Client: The target is succinate-semialdehyde dehydrogenase from Pseudomonadota, possibly just one domain of it: MTNQALQDSELFNTGYLVNGEWRKLSATFDVLNPATGEVVAKVAKAGKKEAEEAIAAAAKAFPAWRAKTAKERSTILYKWFQLIIENKAWLGRLMTTEQGKPLKEAEGEVEYAASFIQWFAEQAKRANGEIIPPANPVHEF

The starting nanobody, numbered sequentially along its chain, is: QVQLVESGGGLVQVGGSLRLSCVVSGSISSFYIMGWYRQAPGKRREMVADIMSNGITDYAGSVKGRFTISRDNAKKTSYLQMNNVKPEDTGVYYCRLTSSSSYWGQGTQVTVSS

Folding the sequences together gives this model.
């Protein structure tokens, strides 16, 4: 996949994400392909102000997230997991382009990241009551 | 290596019932999502139902109250019970399994006739 083909994807974005919205900044920095030296993208150079905006947005959104049922939260997380796995090839190619690591290793990292989301989605029924420590209580049958 | 085999498709009259089965073979992790998708001619493949290994389900709005997804983890099988079928339920039904990769069956045809 060429840099242009990567940039033409609906998944490609060079802004910063706040409250579900992609925003742009005039201040940017270059992301280079380490193998070719070619600029892959100019991405927003977010700073303290943008971090404070993101934190404030997350804090504002949290009461609504907390108020959802365990089933509602689990459904959202498992759909996110499925989307990551569905797009593993594109995400792996992006990672390889930016970092230079082998494609198979990049795809493995995508799978690994997705596994955390899946695990929390699977735990939703248990989290309705108490947090049970993960020490070997499931060691038995 | 991992294979999904659908069965139970066929011709069914409007208002009737049909049960689809999907058997998973091969080695997969203990935690996976099974689902059913469908595709009518000229349309995109759409989600019908999903079921997580802990039993949590999700349904497309168009099938809620009429279709039920279930799974037997010991047999690595999912089922789609289709009740009160409508003409718009006609299409090829695909079993899906999501784990570290996304796997699809070959599809089974369901045709709802009046």
């Amino acid at each position: 996949m060429t840099n242009q083909a990567l940039q033409d994807s609906e998944l490609f974005n060079t802004g910063y994400l706040v409250n579900g919205e992609w925003r742009k900044l005039s201040a940017t920095f270059d992301v280079l392909n380490p193998a070719t030296g070619e600029v892959v993208a100019k991405v927003a150079k977010a700073g303290k102000k943008e971090a404070e905006e993101a934190i404030a947005a997350a804090a504002k959104a949290f009461p609504a997230w907390r108020a959802k049922t365990a089933k509602e939260r689990s459904t959202i997380l498992y759909k996110w997991f499925q989307l990551i796995i569905e797009n593993k090839a594109w995400l792996g190619r992006l990672m390889t382009t930016e970092q230079g690591k082998p494609l198979k290793e990049a795809e493995g990292e995508v799978e690994y990241a997705a596994s955390f989301i899946q695990w929390f989605a699977e735990q939703a029924k248990r989290a309705n009551g108490e947090i049970i420590p993960p020490a070997n209580p499931v060691h038995e049958f | 290596q991992v294979q999904l085999v659908e069965s139970g498709g066929g011709l069914v009259q409007v208002g009737g019932s049909l049960r689809l089965s999907c058997v998973v073979s091969g080695s997969i992790s203990s935690f996976y999502i099974m689902g059913w998708y469908r595709q009518a001619p000229g349309k995109r493949r759409e989600m019908v139902a999903d079921i997580m290994s802990n039993g949590i389900t999700d349904y497309a709005g168009s099938v809620k109250g009429r279709f039920t997804i279930s799974r037997d983890n010991a047999k690595k099988t999912s089922y789609l019970q289709m009740n009160n079928v409508k003409p718009e339920d006609t299409g090829v039904y695909y079993c899906r399994l999501t784990s570290s990769s996304s796997y699809w069956g070959q599809g089974t045809q369901v045709t709802v006739s009046s």

Consultant: All structures and binding changes here are computed predictions, unconfirmed by measurement.

Client: Should the mutant combining Asn54 to Arg in CDR2 and Thr98 to Pro in CDR3 go into affinity maturation?

Consultant: No; it is predicted to undermine binding severely, and no reliable pose emerges. Asn54 originally makes backbone hydrogen bonds with the target's Glu122 and Lys125, while Thr98 rests against Phe81, Gln82 and Ile85 and hydrogen-bonds to Gln82. Arginine may crowd its site and proline lacks threonine's hydroxyl, but either could be responsible.

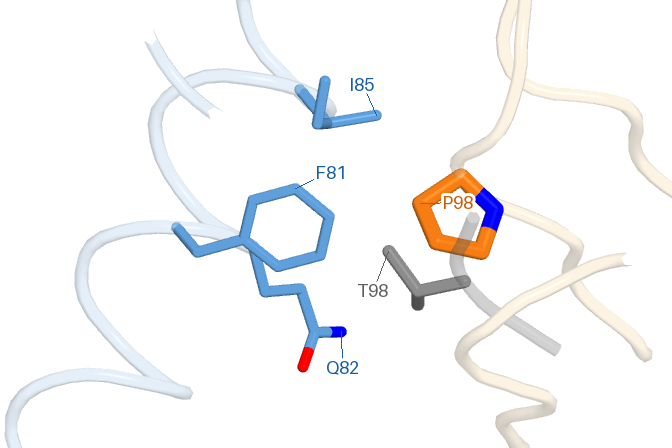
Thr98 to Pro beside Phe81, Gln82 and Ile85, with old side chains gray, new ones orange and target residues blue in these close-ups. Here and below, any dashes link polar atoms that lie close in one sampled model; the text goes by what most predictions agree on, which may be fewer bonds.

Client: Is Asp58 to Trp, in CDR2, an improvement or a regression?

Consultant: A large predicted regression, with no dependable pose. Asp58 lies against the target's Thr75 and Tyr78 and forms a salt bridge with Lys79. A bulky, neutral ring gives up that charge pairing and may not fit.

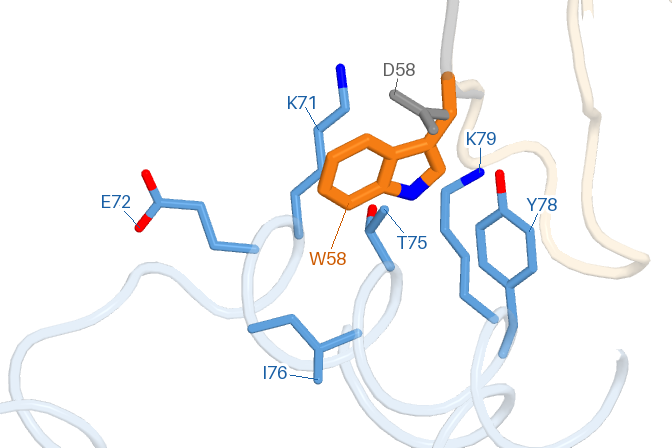
Asp58 to Trp, overlaid on the earlier pose near the target's Thr75, Tyr78 and Lys79.

Client: Tell me what Met52 to Phe in CDR2, plus Ser100 to Arg in CDR3, does to affinity.

Consultant: The pair raises predicted affinity and becomes the running best. Met52 touches the target's Tyr78, Ala121 and Glu122, whereas Phe52 settles against Thr75 and Tyr78. Arg100 keeps serine's backbone hydrogen bond to Lys88 and contact with Glu111, adding a salt bridge to Glu111 and packing against Phe141. The binder's Ser53 and Asn54 also gain hydrogen bonds to Tyr78 and Ser74, respectively. Both aromatic packing and charge pairing plausibly help, but I can't divide the credit.

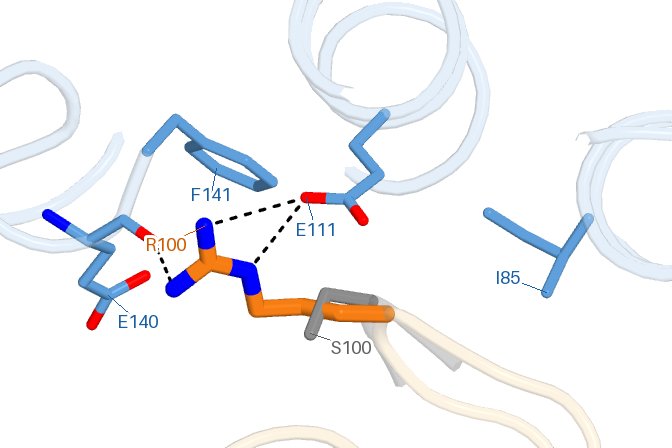
Ser100 to Arg, with the target's Ile85, Glu111, Glu140 and Phe141.

Client: Does Tyr32 to Gly, in CDR1, belong in the maturation round?

Consultant: Yes; it is expected to boost binding, so this mutant is the new running best. Tyr32 has no stable contact, and glycine only grazes the target's Tyr78 and Gln118. The benefit looks indirect: the binder's Asn54 gains backbone hydrogen bonds with Tyr78 and Ala121 and contact with Glu122, though Phe31 loses its Glu122 contact. Removing the ring may let the loops settle differently.

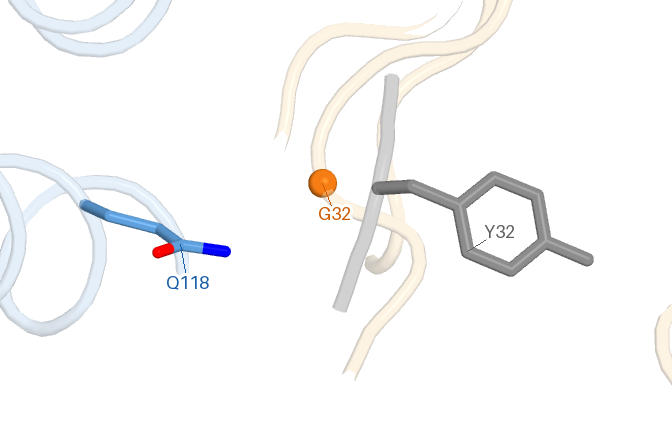
Tyr32 to Gly near the target's Gln118.

Client: How does Asn54 to Val compare with the running best?

Consultant: It is a major predicted regression, and the pose becomes uncertain. Asn54 now hydrogen-bonds with the target's Ser74, Tyr78, Ala121 and Lys125, partly through backbone atoms. Valine has no amide, and its branching may distort the loop that holds this network.

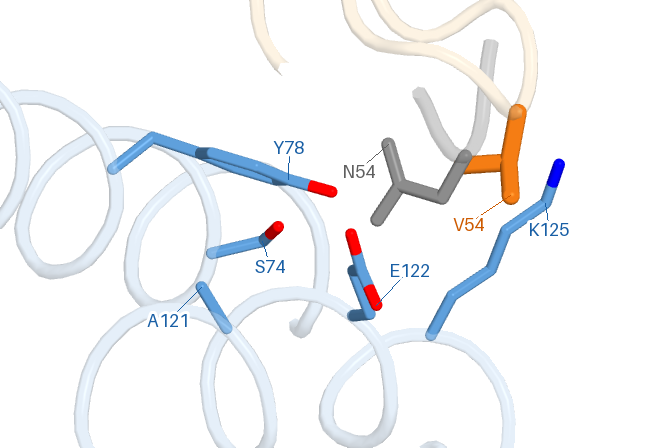
Asn54 to Val, overlaid on the earlier pose among the target's Ser74, Tyr78, Ala121, Glu122 and Lys125.

Client: What does Ile33 to Leu, in CDR1, do to affinity?

Consultant: It lowers it in the model. Isoleucine nestles against the target's Tyr78, Phe81 and Gln82; leucine keeps only Tyr78, and the binder's Asn54 loses its bonds to Ser74 and Tyr78. The two side chains are the same size, so the branching position probably matters.

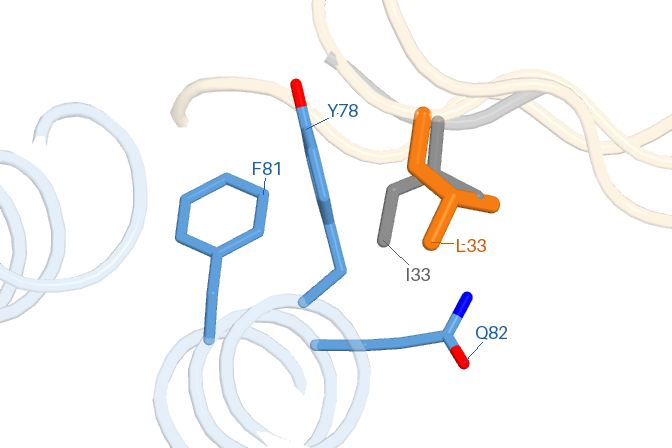
Ile33 to Leu against the target's Tyr78, Phe81 and Gln82.

Client: Should Arg96 to Asn, in CDR3, go forward?

Consultant: No; predicted binding suffers badly, leaving no trustworthy pose. Arg96 forms a salt bridge with the target's Glu86 and both packs against and hydrogen-bonds to Gln82. Asparagine is neutral and probably too short to replace it.

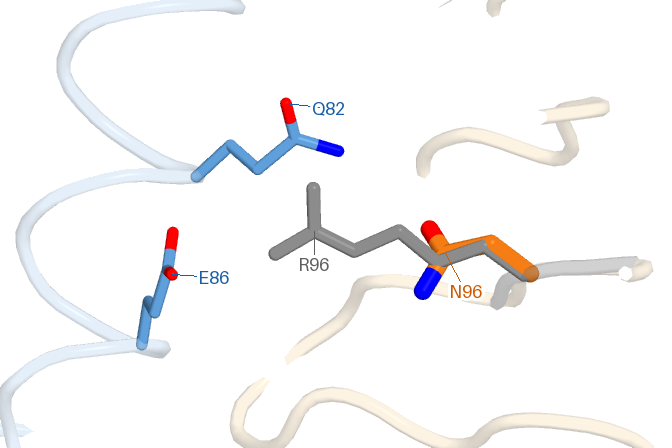
Arg96 to Asn, overlaid on the earlier pose by the target's Gln82 and Glu86.

Client: Is Ser101 to Gly, also in CDR3, a step up or down?

Consultant: Neither; it is predicted to perform on par, and serine stays. The hydrogen bond to the target's Lys88 gives way to faint contact with Ile85 and Lys88, suggesting that this bond contributes little.

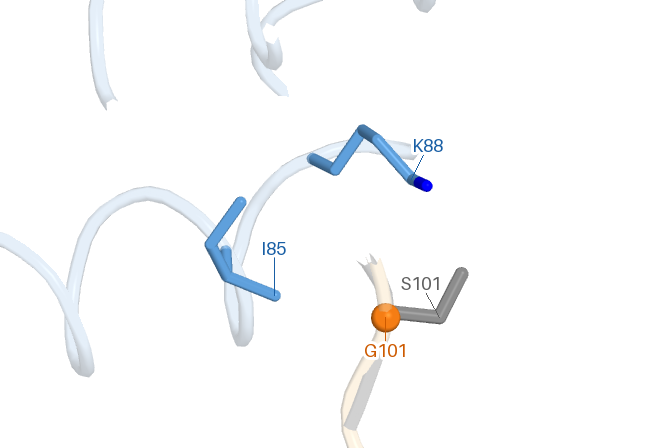
Ser101 to Gly near the target's Ile85 and Lys88.

Client: Tell me how Ser99 to Phe, in the same loop, affects affinity.

Consultant: It lowers computed affinity. Serine skims the target's Phe81 and Ile85, and the ring adds only a glancing contact with Gln118. The binder's Asp58 gains packing against Lys79, but Arg96 loses its hydrogen bond to Gln82. The extra bulk may disturb the loop without finding a pocket.

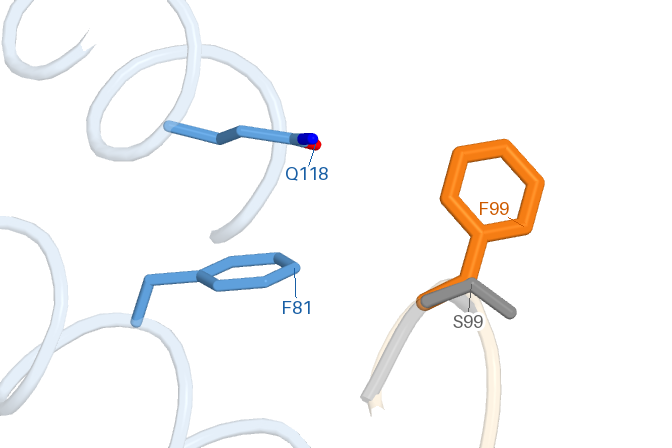
Ser99 to Phe beside the target's Phe81 and Gln118.

Client: Should Asn54 to Tyr with Ser101 to Glu enter the round?

Consultant: No; the pair is expected to weaken binding sharply, and no clear pose results. Glutamate could in principle pair with the target's Lys88, serine's partner, but tyrosine is probably too large for Asn54's network around Ser74 and Ala121. The valine mutant makes me suspect position 54, though neither swap is isolated.

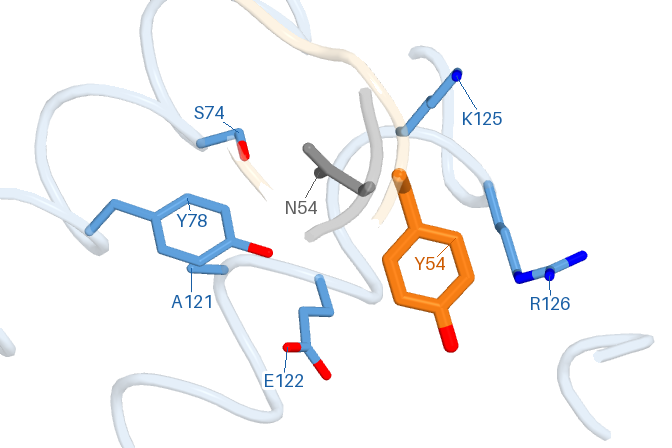
Asn54 to Tyr, overlaid on the earlier pose near the target's Ser74, Tyr78, Ala121, Glu122 and Lys125.

Client: Is Ile56 to Trp in CDR2, with Ser102 to Ala in CDR3, an improvement or a regression?

Consultant: A predicted improvement, and it takes over as the running best. Ile56 touches only the target's Lys71, while tryptophan spreads across Ala70, Lys71, Ser74, Ala124 and Lys125. Alanines and the hydrocarbon stems of lysines can make a good bed for a broad ring. The binder's Thr57 gains a backbone hydrogen bond to Lys71, and Ser53 and Asn54 add packing against Glu122 and Lys125, respectively. Position 102 just brushes Ile85 either way, so tryptophan is the likelier contributor, though this mutant cannot establish that.

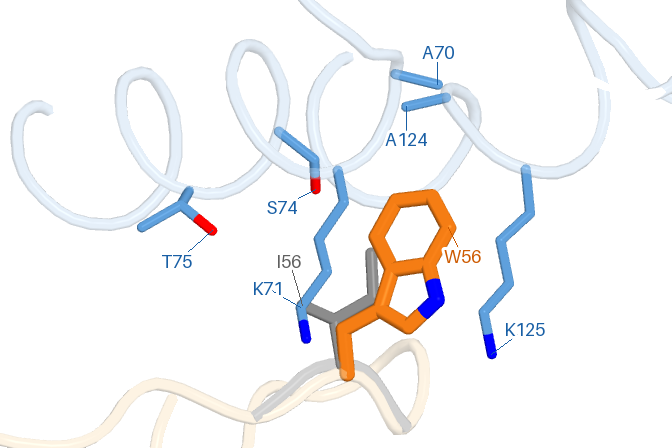
Ile56 to Trp among the target's Ala70, Lys71, Ser74, Ala124 and Lys125.

Client: What happens to affinity with Asp50 to Tyr, in CDR2?

Consultant: It drops steeply in the prediction. Tyrosine lies against the target's Lys79 and Gln82 and hydrogen-bonds to Gln82, but the salt bridge to Lys79 disappears. The binder's Ser53 also loses its packing against Glu122, and Asn54 its bond to Ala121. The new contacts apparently cannot replace a compact acid.

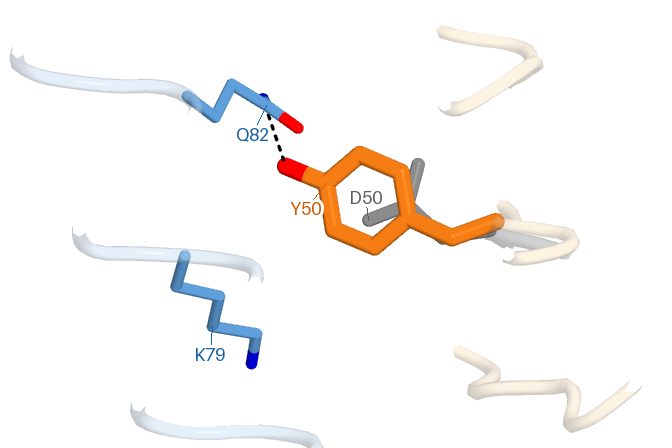
Ser53's neighbouring strand position, Asp50 to Tyr, with the target's Lys79 and Gln82.

Client: Would you advance Ser53 to Asp together with Asn54 to Tyr?

Consultant: No; modelled binding is far weaker, without a credible pose. Ser53 hydrogen-bonds to the target's Tyr78 and Glu122, and aspartate would put like charges together at Glu122. Tyrosine again removes Asn54's amide, so either swap could explain the loss.

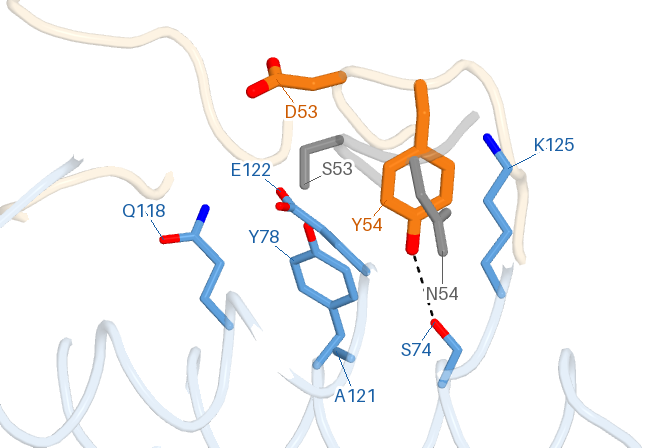
Ser53 to Asp and Asn54 to Tyr near the target's Ser74, Tyr78, Ala121, Glu122 and Lys125.

Client: Is Gly55 to Ser, in CDR2, better or worse than the running best?

Consultant: Neither; predicted binding is about level, and glycine remains. Both residues make only marginal contact with the target's Lys125, so a small side chain seems tolerated here.

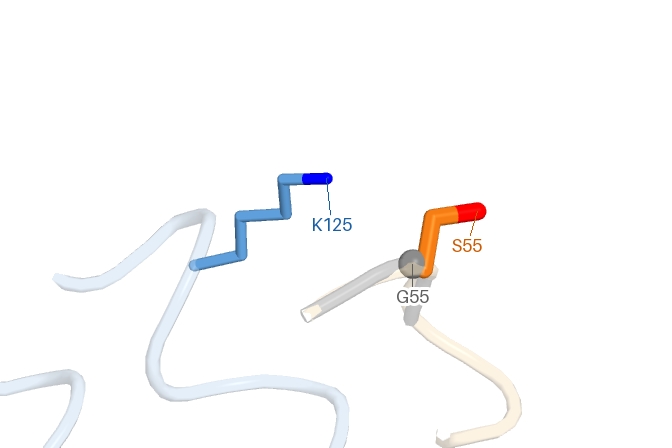
Gly55 to Ser next to the target's Lys125.

Client: Tell me what Trp56 to Leu does to affinity.

Consultant: It is expected to lower it. Leucine keeps the target's Lys71 but loses Ala70, Ser74, Ala124 and Lys125. This single swap supports the idea that the ring's breadth matters beyond simple hydrophobicity.

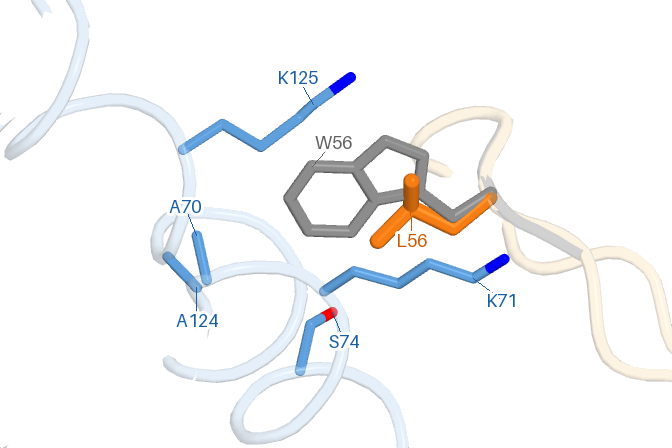
Trp56 to Leu with the target's Ala70, Lys71, Ser74, Ala124 and Lys125.

Client: Should Phe31 to His, in CDR1, go into maturation?

Consultant: No; it is predicted to undermine binding. Phe31's backbone hydrogen bond to the target's Gln118 vanishes, and histidine finds no lasting contact. The binder's Ser53 loses packing against Glu122, and Asn54 its bonds to Ser74 and Ala121. Phenylalanine may help position the loops, though the contacts don't show how.

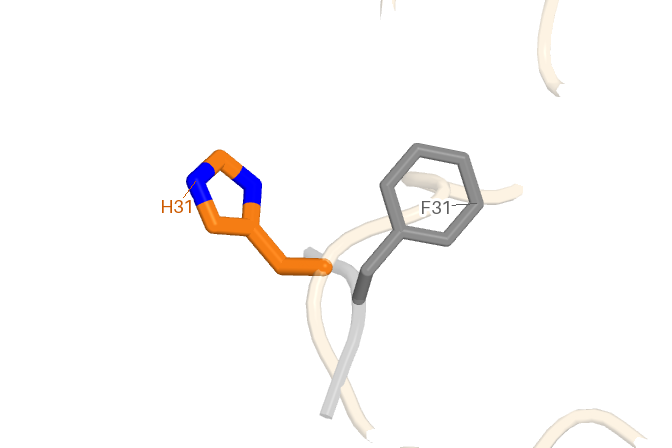
Phe31 to His, with no target residue close enough to draw.

Client: Which design is best overall?

Consultant: The one carrying Tyr32 to Gly, Met52 to Phe, Ile56 to Trp, Ser100 to Arg and Ser102 to Ala. It is predicted to bind far better than the start, with a confidently modelled interface: QVQLVESGGGLVQVGGSLRLSCVVSGSISSFGIMGWYRQAPGKRREMVADIFSNGWTDYAGSVKGRFTISRDNAKKTSYLQMNNVKPEDTGVYYCRLTSRSAYWGQGTQVTVSS

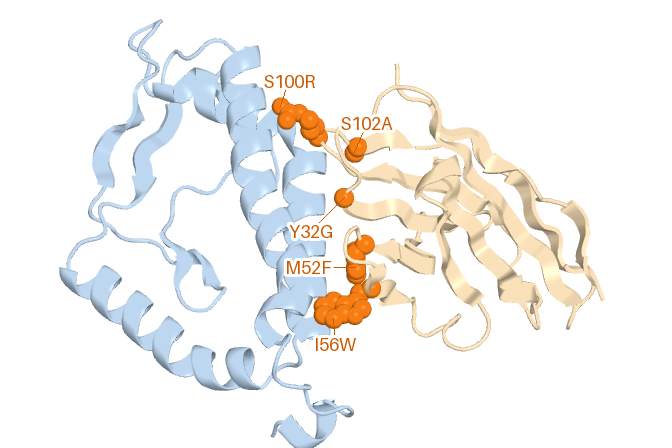
The final complex, with the target pale blue, the binder pale orange and side chains that differ from the start as orange spheres.

Client: What does this target want from a binder?

Consultant: The predictions favor matched charges and closely fitted packing along its helices. On the binder, keep the acids Asp50 and Asp58 for the target's Lys79, and Arg96 for Glu86. Keep Asn54 for its hydrogen-bond network, Ile33 against Tyr78, Phe81 and Gln82, and a broad ring at 56 over the patch around Lys71 and Ala124. In CDR1, glycine is favored over tyrosine at 32, and phenylalanine over histidine at 31.

Phe52, Arg100, Ser53 and Thr98 look well suited too, though they are only ever changed in pairs. Positions 55 and 101 tolerate the small swaps tried. Avoid replacing Asn54, trading a salt bridge for an aromatic ring, or adding bulk at 99, where it finds little to pack against.